The binder covers a surface of helices, strands and loops on a type II toxin-antitoxin system RelE/ParE family toxin from Pseudomonadota. The patch is rich in arginine and lysine, with acidic and aromatic side chains among them. The binder is an antibody Fv, numbered sequentially along each chain. All structures and binding effects here come from computation rather than measurement.

Target sequence: MNLKPTKQALKAISKLDAKQYRQVVSAILALLSNPEPHDSQKLRGAPRGERRLDVGEYRVIYSFDDNSVEVLVVGKRNDGDVYSAWERSK

Starting design: VH: EVQLVQSGAEVKKPGESLKISCKGSGYTFTDYFIGWVRQMPGKGLEWMGIIYPDYSDTRYSPSFQGQVTISADKSITTAYLQWSSLKASDTAMYYCARTDRHINSDALDLWGQGTLVTVSS VL: DIVMTQTPLSSPVTLGQPASISCRSSQSLSKYEEIPSLSWLQQRPGQPPRLLIYELSKRFSGVPDRFSGSGAGTDFTLKISRVEAEDVGVYYCMQTLHTPFTFGGGTKVEIK

A model of the two together, with the target as the first chain:
């Protein structure tokens, strides 16, 4: 199963400090084994079934199919920028 | 027993500094964020800000940015609210409350008993 | 900032009768989240607030089933199906979609 991060997601992950990086990347990698963890939810207006997952103060927007997990946006939860970035990426 | 226990009531004069505390017990402190809420006498609730103790990161309401400092010491499972120079308008009840970092809603599911701060000349 | 507006300011209710509290947000809480980040708090006289409802309609642990939350978009409602004496207090809605988190102005429920 393949992991497909976008350029936005990779840039956001690269700015994390070491502890945040480990937590966020570990949660993203866990999606390869279970793409629908109980603490994720579907997003409204999500034509490809996009979901969000909160990891500490970070929010990950992703989609998946049988072969891959695509990480679309990573950003801080509760500040609105994550959803704005996702809107632009649709 | 899961609880947030706040430091006791304070009577202060304008210009004095103050640091009040909120100690969490009976749960894994770093699984939760800690928010501070002000209630002025006879008024409603005002969100002041939130701290993520595992990262020591904070966010403030614009109304309180630069007016207070929120901090935490995860080694003693305690969050703090601090003023460098109190004003009479800081007279209020101050609550800490937690939100589960793993739940999708940031609801404030446990509240401290409150700390009454009185600032008068 | 998302402004939360509650009505009524005061709700005198006969014991055993229903109460309904409205909360309106200045922007949609449903645009991105299928389950709005909206909660309801109760503050009994002389007590700290306590959580009643989270994620729009989920009752928090220990909250009686006479409390229910509903709504969508910008319009939300807390209902108490049969008001009891212990339900006296002030009720607040709260949004946690994004910071600053904001409360409604409160609705006082009292027995008439």
């Amino acid at each position: 199963m393949n992991l497909k991060p976008t350029k936005q997601a990779l840039k956001a992950i690269s700015k994390l400090d070491a502890k945040q990086y480990r937590q966020v990347v570990s949660a993203i990698l866990a999606l390869l084994s279970n793409p629908e963890p109980h603490d994720s939810q579907k997003l409204r207006g999500a034509p490809r079934g996009e979901r969000r997952l909160d990891v500490g103060e970070y929010r990950v927007i992703y989609s998946f199919d049988d072969n891959s997990v695509e990480v679309l946006v990573v950003g801080k939860r509760n500040d609105g920028d994550v959803y704005s970035a996702w809107e632009r990426s649709k | 027993e899961v609880q947030l226990v706040q430091s006791g009531a304070e009577v202060k004069k304008p210009g004095e500094s103050l640091k009040i505390s909120c100690k969490g017990s009976g749960y894994t402190f770093t699984d939760y964020f800690i928010g501070w809420v002000r209630q002025m006498p006879g008024k409603g609730l005002e969100w002041m800000g939130i701290i993520y103790p595992d990262y020591s990161d904070t966010r403030y309401s614009p109304s309180f940015q630069g007016q207070v400092t929120i901090s935490a010491d995860k080694s003693i499972t305690t969050a703090y609210l601090q003023w460098s120079s109190l004003k009479a308008s800081d007279t209020a009840m101050y609550y800490c409350a937690r939100t589960d970092r793993h739940i999708n809603s940031d609801a404030l599911d446990l509240w401290g008993q409150g700390t009454l701060v009185t600032v008068s000349s | 900032d998302i402004v939360m507006t509650q009505t009524p300011l005061s709700s005198p209710v006969t014991l055993g009768q229903p109460a309904s509290i409205s909360c309106r947000s200045s922007q949609s809480l449903s645009k991105y989240e299928e389950i709005p980040s909206l909660s309801w708090l109760q503050q009994r006289p002389g007590q700290p607030p306590r959580l009643l409802i989270y994620e729009l309609s989920k009752r928090f642990s220990g909250v009686p089933d006479r409390f229910s939350g509903s709504g969508a978009g910008t319009d939300f409602t807390l209902k108490i199906s049969r008001v009891e004496a212990e339900d006296v207090g002030v009720y607040y809605c709260m949004q946690t979609l994004h910071t600053p988190f904001t409360f409604g102005g409160g609705t006082k429920v009292e027995i008439k």

At the outset, heavy CDR2 lies against target Lys19, Gln20, Gln23 and Glu57. The CDR3 loops of both chains meet at target Arg77 and Asn78, while light CDR1 reaches target Arg44, Arg52, Arg59 and the helix bearing Tyr83, Trp86 and Glu87. Each candidate is built on and compared with the baseline, the best design so far.

We begin with light Phe101Ala, at a CDR3 ring that rests against target Asn78. The predicted effect on binding is detrimental, so the baseline stays. The alanine cannot be placed with confidence, which leaves the reason uncertain, but a methyl group is probably too small to replace the ring's packing.

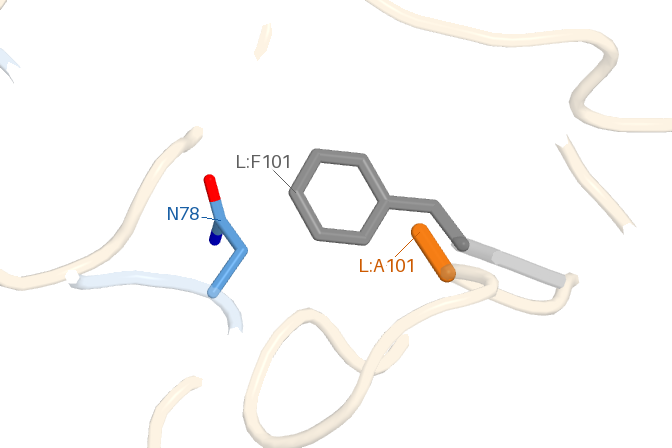
Light Phe101Ala beside target Asn78, with the old side chain in gray, the new one in orange and the target in blue. Each close-up shows one of several predicted models, with close polar atoms joined by dashes; only those that persist from model to model count as bonds in the text.

Light Ser30Asp changes a CDR1 residue whose backbone hydrogen-bonds to target Arg44. The bottom line is improved predicted binding, and the mutation enters the baseline. Aspartate keeps the backbone bond and also lies against the arginine. A negative side chain plausibly suits this positive neighbor.

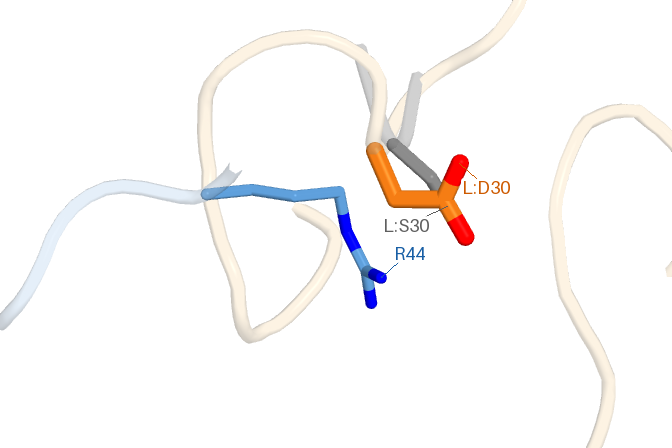
Light Ser30Asp beside target Arg44.

Heavy Tyr55Phe/Asp106Ser comes with light Phe101Leu. The tyrosine contacts target Lys19, Gln20 and Gln23, hydrogen-bonding to the last; the aspartate forms a salt bridge with target Arg77 and a hydrogen bond with Asn78, which light Phe101 also touches. This variant is predicted to be affinity-lowering and is set aside. Heavy Phe55 keeps the packing without the hydrogen bond, heavy Ser106 offers only a hydrogen bond to Arg77, and light Leu101 has no stable contact. Any of these losses could contribute.

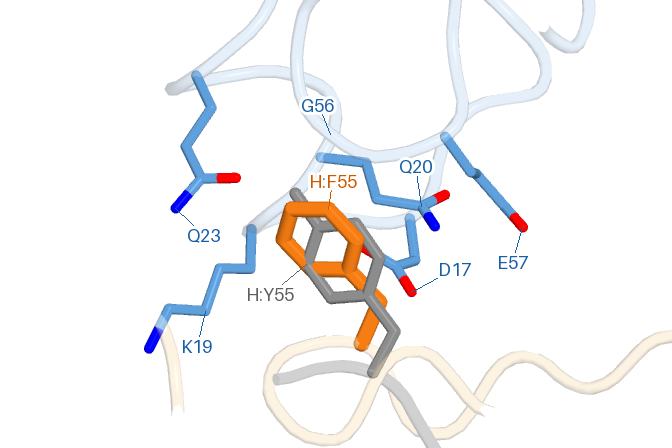
Heavy Tyr55Phe near target Lys19, Gln20 and Gln23.

Heavy Tyr52Phe removes the hydroxyl from a CDR2 ring lying over target Gly56 and Glu57. Its computed effect on binding is neutral, and the baseline keeps tyrosine. Phenylalanine covers the same two residues, suggesting that the ring supplies the contact and the hydroxyl adds little.

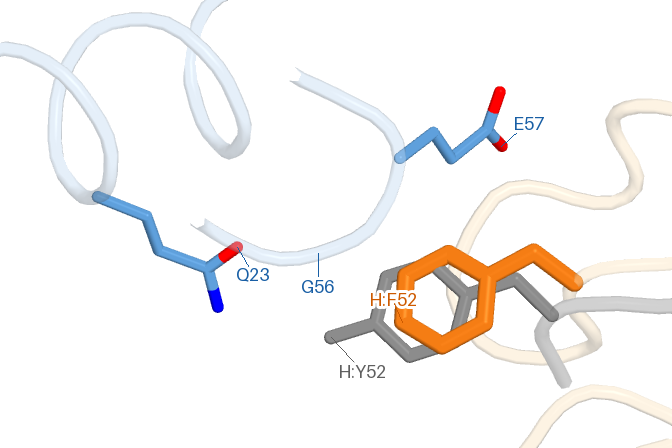
Heavy Tyr52Phe with target Gln23, Gly56 and Glu57.

Heavy Arg59Tyr replaces a CDR2 side chain that hydrogen-bonds to the backbone of target Arg77. The bottom line is much poorer predicted binding, so arginine stays. No reliable placement emerges for tyrosine. Perhaps a rigid ring cannot reach the backbone as the long, flexible arginine does.

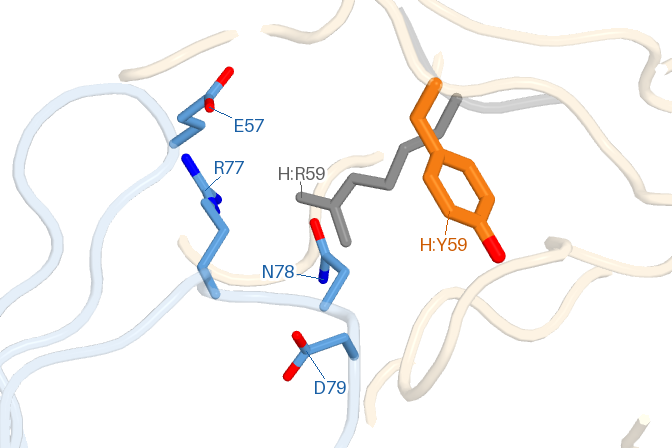
Heavy Arg59Tyr near target Glu57, Arg77, Asn78 and Asp79.

Heavy Asp106Arg reverses the charge of the CDR3 residue that pairs with target Arg77 and hydrogen-bonds to Asn78. The variant is modelled as strongly affinity-lowering and is dropped. The new arginine puts positive charge beside Arg77, and two salt bridges disappear elsewhere, heavy Asp54 to target Lys19 and heavy Asp57 to target Lys76. Turning attraction into repulsion is the likely main cost.

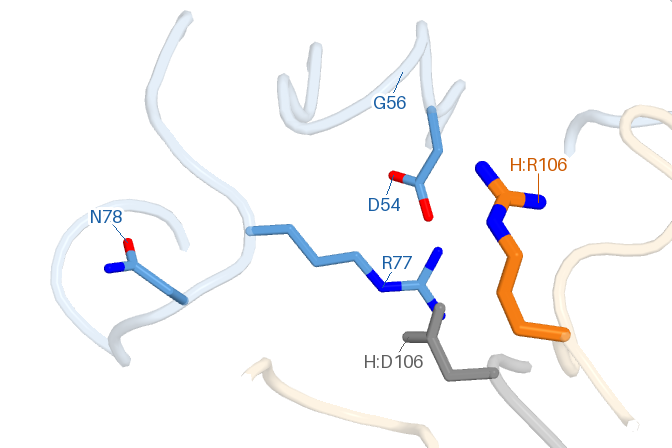
Heavy Asp106Arg near target Arg77 and Asn78.

Light His98Phe alters a CDR3 residue that only grazes target Asn78, Asp79 and Gly80. The predicted effect on binding is favorable, and this candidate becomes the baseline. Phenylalanine settles against all three loop residues and reaches target Tyr83 as well. The somewhat larger, less polar ring probably fills the space between loop and helix better.

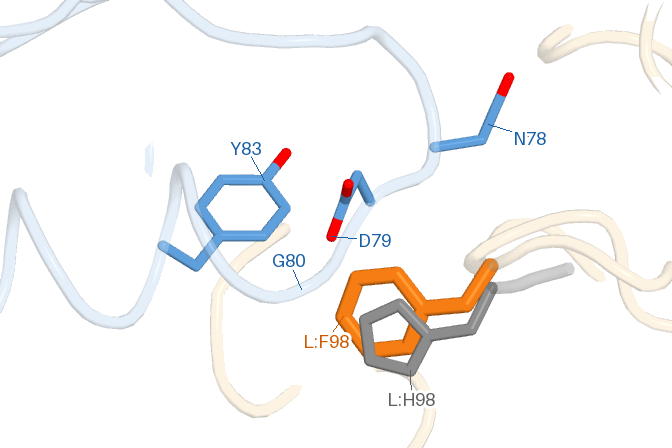
Light His98Phe with target Asn78, Asp79, Gly80 and Tyr83.

Now take heavy His102Thr with light Glu34Ala/Phe98His. In the baseline, the histidine hydrogen-bonds to target Asp39, the glutamate leans on target Arg44, and the phenylalanine makes the contacts just described. The bottom line is poorer computed binding, and none is kept. Heavy Thr102 finds no lasting partner, light Ala34 merely brushes target Gln41, Lys42 and Arg44, and light His98 loses the close packing. Undoing the previous mutation probably explains part of the decline; the other two are not tested alone.

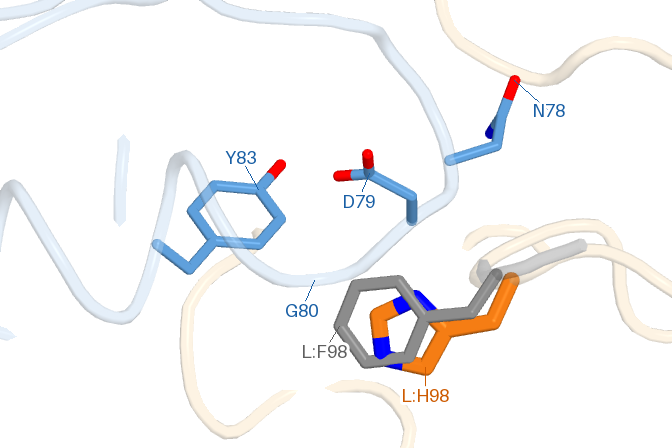
Light Phe98His with target Asn78, Asp79, Gly80 and Tyr83.

Heavy Asp57Lys is combined with light Glu33Asp/Thr96Gln. Heavy Asp57 touches the similarly charged target Glu57, light Glu33 forms salt bridges with target Arg52 and Arg59 and a hydrogen bond with Tyr83, and the light Thr96 backbone bonds to target Asn78. The variant is expected to be affinity-lowering, so the baseline holds.

Heavy Lys57 gains a salt bridge to target Asp17, and light Gln96 keeps the backbone bond. Light Asp33 loses target Arg59, plausibly because it is one carbon shorter. Elsewhere, light Glu34 gains a backbone bond to target Arg44, while heavy Arg101 loses one to target Arg77. The cost cannot be assigned to a single mutation.

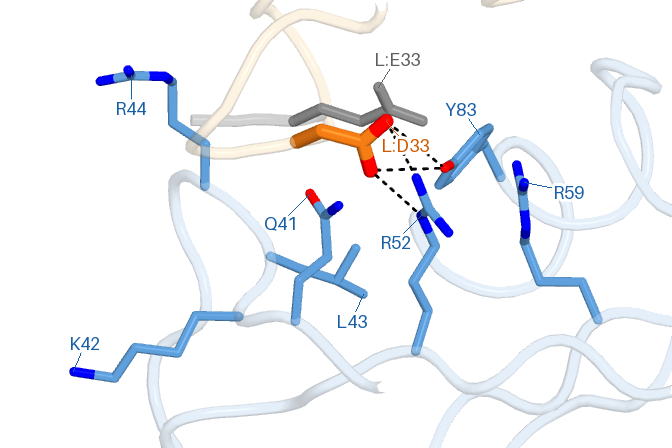
Light Glu33Asp near target Arg44, Arg52, Arg59 and Tyr83.

Heavy Tyr55Asp replaces a ring that, in this baseline, touches target Gln23 and Gly56 and hydrogen-bonds to Gln23. The modelled effect on binding is neutral, and the mutation is not carried forward. Aspartate bonds to target Gln20 but approaches the negative Glu57, while nearby aromatic contacts shift. Gains and losses may roughly cancel.

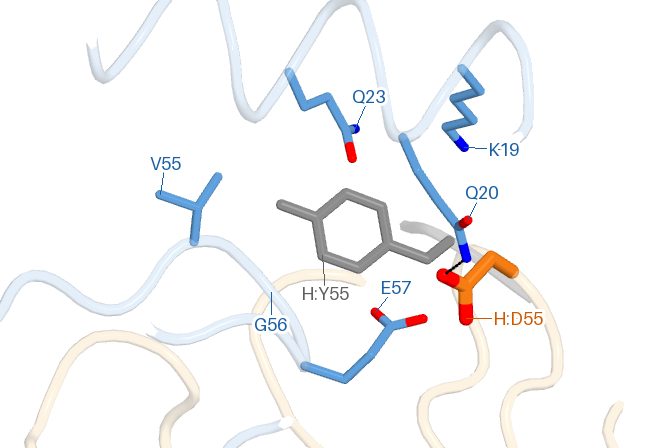
Heavy Tyr55Asp near target Gln20, Gln23, Gly56 and Glu57.

Heavy Asp57Glu lengthens the acid that sits against target Glu57. The bottom line is that predicted binding is essentially unaffected, leaving the baseline unchanged. The glutamate still touches target Glu57 and forms a salt bridge with target Lys76. That pairing may only just repay the cost of taking a flexible, charged group out of water.

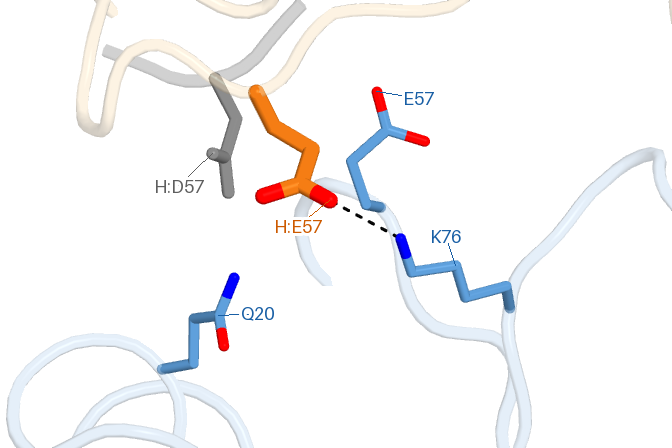
Heavy Asp57Glu with target Gln20, Glu57 and Lys76.

Heavy Asp57Ser puts a small, uncharged side chain in place of the same acid beside target Glu57. This variant is predicted to be affinity-enhancing and becomes the baseline. Serine hydrogen-bonds to the target glutamate. The likely benefit is that a carboxylate now faces a hydrogen-bond donor instead of another negative charge.

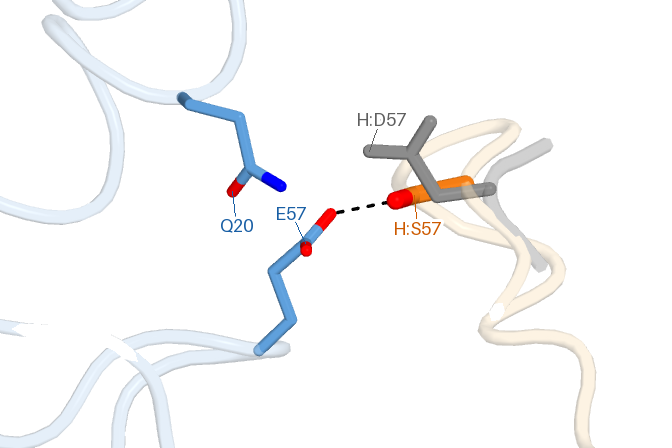
Heavy Asp57Ser with target Gln20 and Glu57.

Consider heavy Tyr55Asp/His102Tyr with light Phe98His. Here heavy Tyr55 rests on target Gln20, Gln23 and Gly56, heavy His102 skims target Asp39, and light Phe98 covers target Asn78 through Gly80 and Tyr83. The computed effect on binding is strongly detrimental, and the candidate is discarded.

Heavy Asp55 brings negative charge near target Glu57, heavy Tyr102 hardly reaches target Asp39 and Asp54, and light His98 again makes only glancing contact. Heavy Tyr52 also loses its contact with target Glu57. The single mutations suggest a cost from giving up light Phe98, whereas heavy Tyr55Asp is neutral in an earlier baseline. Why the combination falls so far is unresolved.

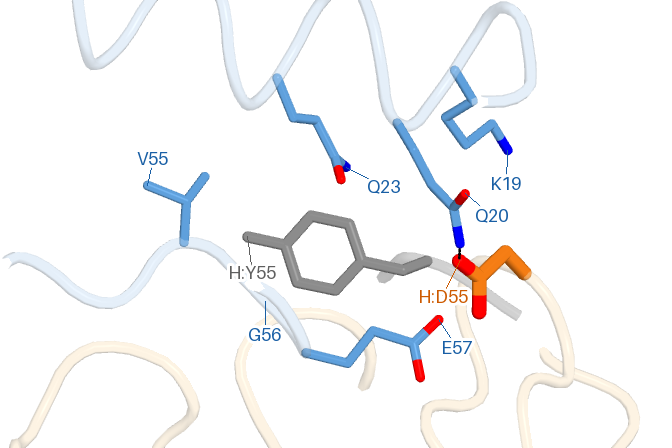
Heavy Tyr55Asp among target Lys19, Gln20, Gln23 and Glu57.

Light Tyr32Trp enlarges a CDR1 ring that lies along target Tyr83, Trp86 and Glu87, at a position bonded backbone to backbone with target Arg44. The bottom line is little change in expected binding, so tyrosine stays. Tryptophan makes the same contacts, suggesting that the helix has room for a larger ring but offers it nothing extra.

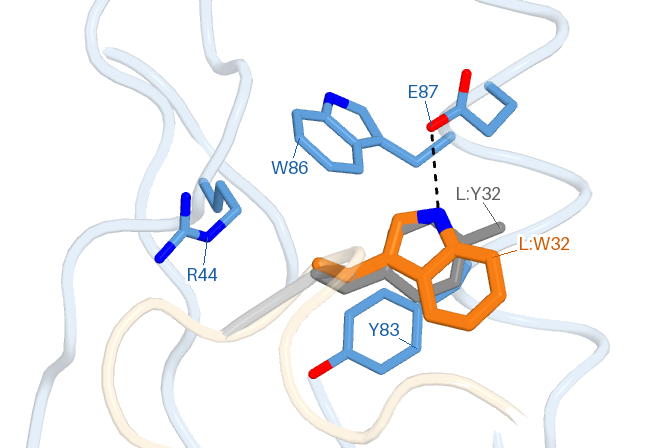
Light Tyr32Trp with target Arg44, Tyr83, Trp86 and Glu87.

Heavy Tyr55Ser/Arg101Ile/Ile103Ser spans CDR2 and CDR3. The tyrosine contacts target Gln20, Gln23 and Gly56, the arginine scarcely meets target Arg77, and the isoleucine has no consistent partner. The variant is modelled as affinity-enhancing, and all three mutations enter the baseline.

Heavy Ser55 hydrogen-bonds to target Glu57, and the backbones of heavy Ile101 and Ser103 both bond to target Arg77. Heavy Phe33 also shifts from target Gly56 to Glu57. Removing a positive charge may let CDR3 settle closer to Arg77, and another donor may suit Glu57, but the credit belongs to the set.

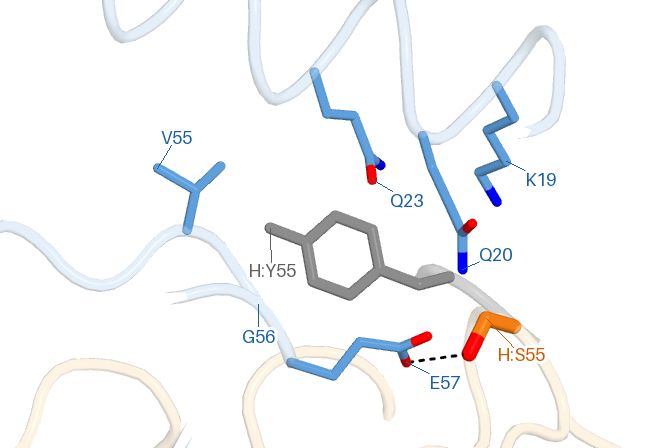
Heavy Tyr55Ser near target Gln20, Gln23, Gly56 and Glu57.

Light Tyr32Arg exchanges the ring on target Tyr83, Trp86 and Glu87 for a flexible positive side chain. The predicted effect on binding is detrimental, and tyrosine is retained. Arginine keeps the backbone bond to target Arg44, still touches Tyr83 and Trp86, and forms a salt bridge with Glu87. These contacts do not explain the decline, though the tolerance for tryptophan suggests a preference for an aromatic face.

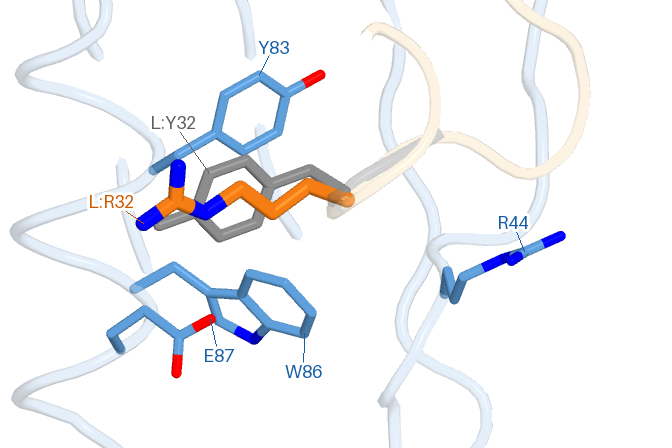
Light Tyr32Arg with target Arg44, Tyr83, Trp86 and Glu87.

Heavy Asn104Glu changes a CDR3 residue that hydrogen-bonds to target Gln41 through its side chain and to target Arg52 through its backbone. The variant is computed to be strongly affinity-lowering and is not adopted. Both bonds survive, although light Glu34 loses contact with target Arg44. So large a drop is not evident from the contacts; added length or negative charge near target Asp39 may be responsible.

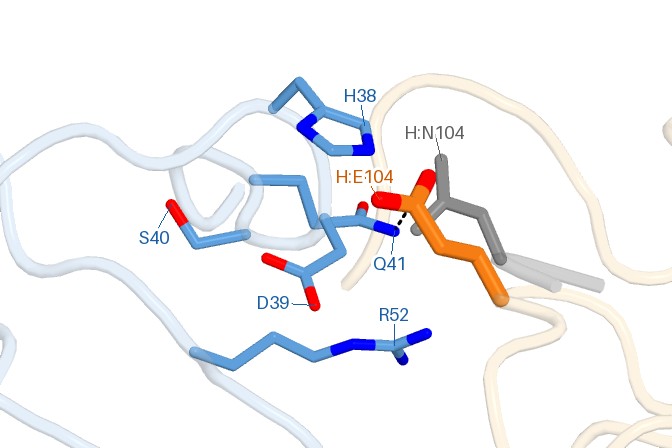
Heavy Asn104Glu near target Asp39, Gln41 and Arg52.

The best design overall carries heavy Tyr55Ser/Asp57Ser/Arg101Ile/Ile103Ser and light Ser30Asp/His98Phe. It is predicted to bind far better than the start, with a confidently modelled interface in which light Asp30 forms a salt bridge with target Arg44.

Final design: VH: EVQLVQSGAEVKKPGESLKISCKGSGYTFTDYFIGWVRQMPGKGLEWMGIIYPDSSSTRYSPSFQGQVTISADKSITTAYLQWSSLKASDTAMYYCARTDIHSNSDALDLWGQGTLVTVSS VL: DIVMTQTPLSSPVTLGQPASISCRSSQSLDKYEEIPSLSWLQQRPGQPPRLLIYELSKRFSGVPDRFSGSGAGTDFTLKISRVEAEDVGVYYCMQTLFTPFTFGGGTKVEIK

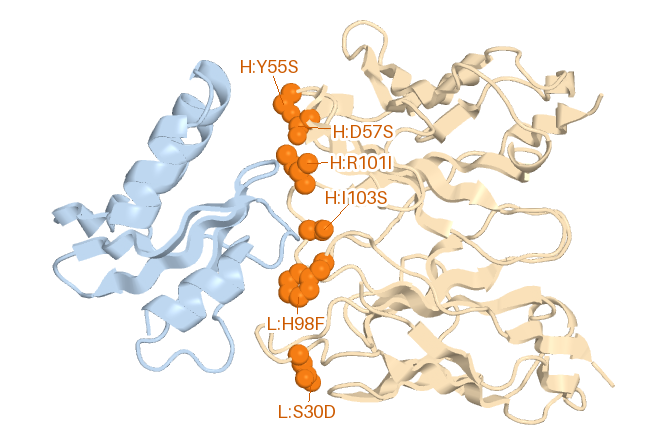
The whole final complex, with the target in pale blue, the binder in pale orange and side chains that differ from the start as orange spheres.

What, then, does this target want? The predictions favor acids facing its arginines: heavy Asp106 at target Arg77, light Asp30 at target Arg44 and, on less direct evidence, light Glu33 at target Arg52 and Arg59. Along the target loop from Arg77 to Gly80, they favor hydrogen bonds from heavy Arg59 and both CDR3 backbones, together with phenylalanines at light 98 and 101. The helix bearing target Tyr83 is best met by an aromatic ring at light 32, either tyrosine or tryptophan.

Around target Glu57, the predictions favor a small neutral donor at heavy 57 and accept tyrosine or phenylalanine at heavy 52. Heavy Ser55, Ile101 and Ser103 are supported as a group. The changes to avoid are arginine at heavy 106 or light 32, tyrosine at heavy 59, glutamate in place of heavy Asn104, and alanine at light 101. An added salt bridge does not by itself ensure better predicted binding on this charged surface.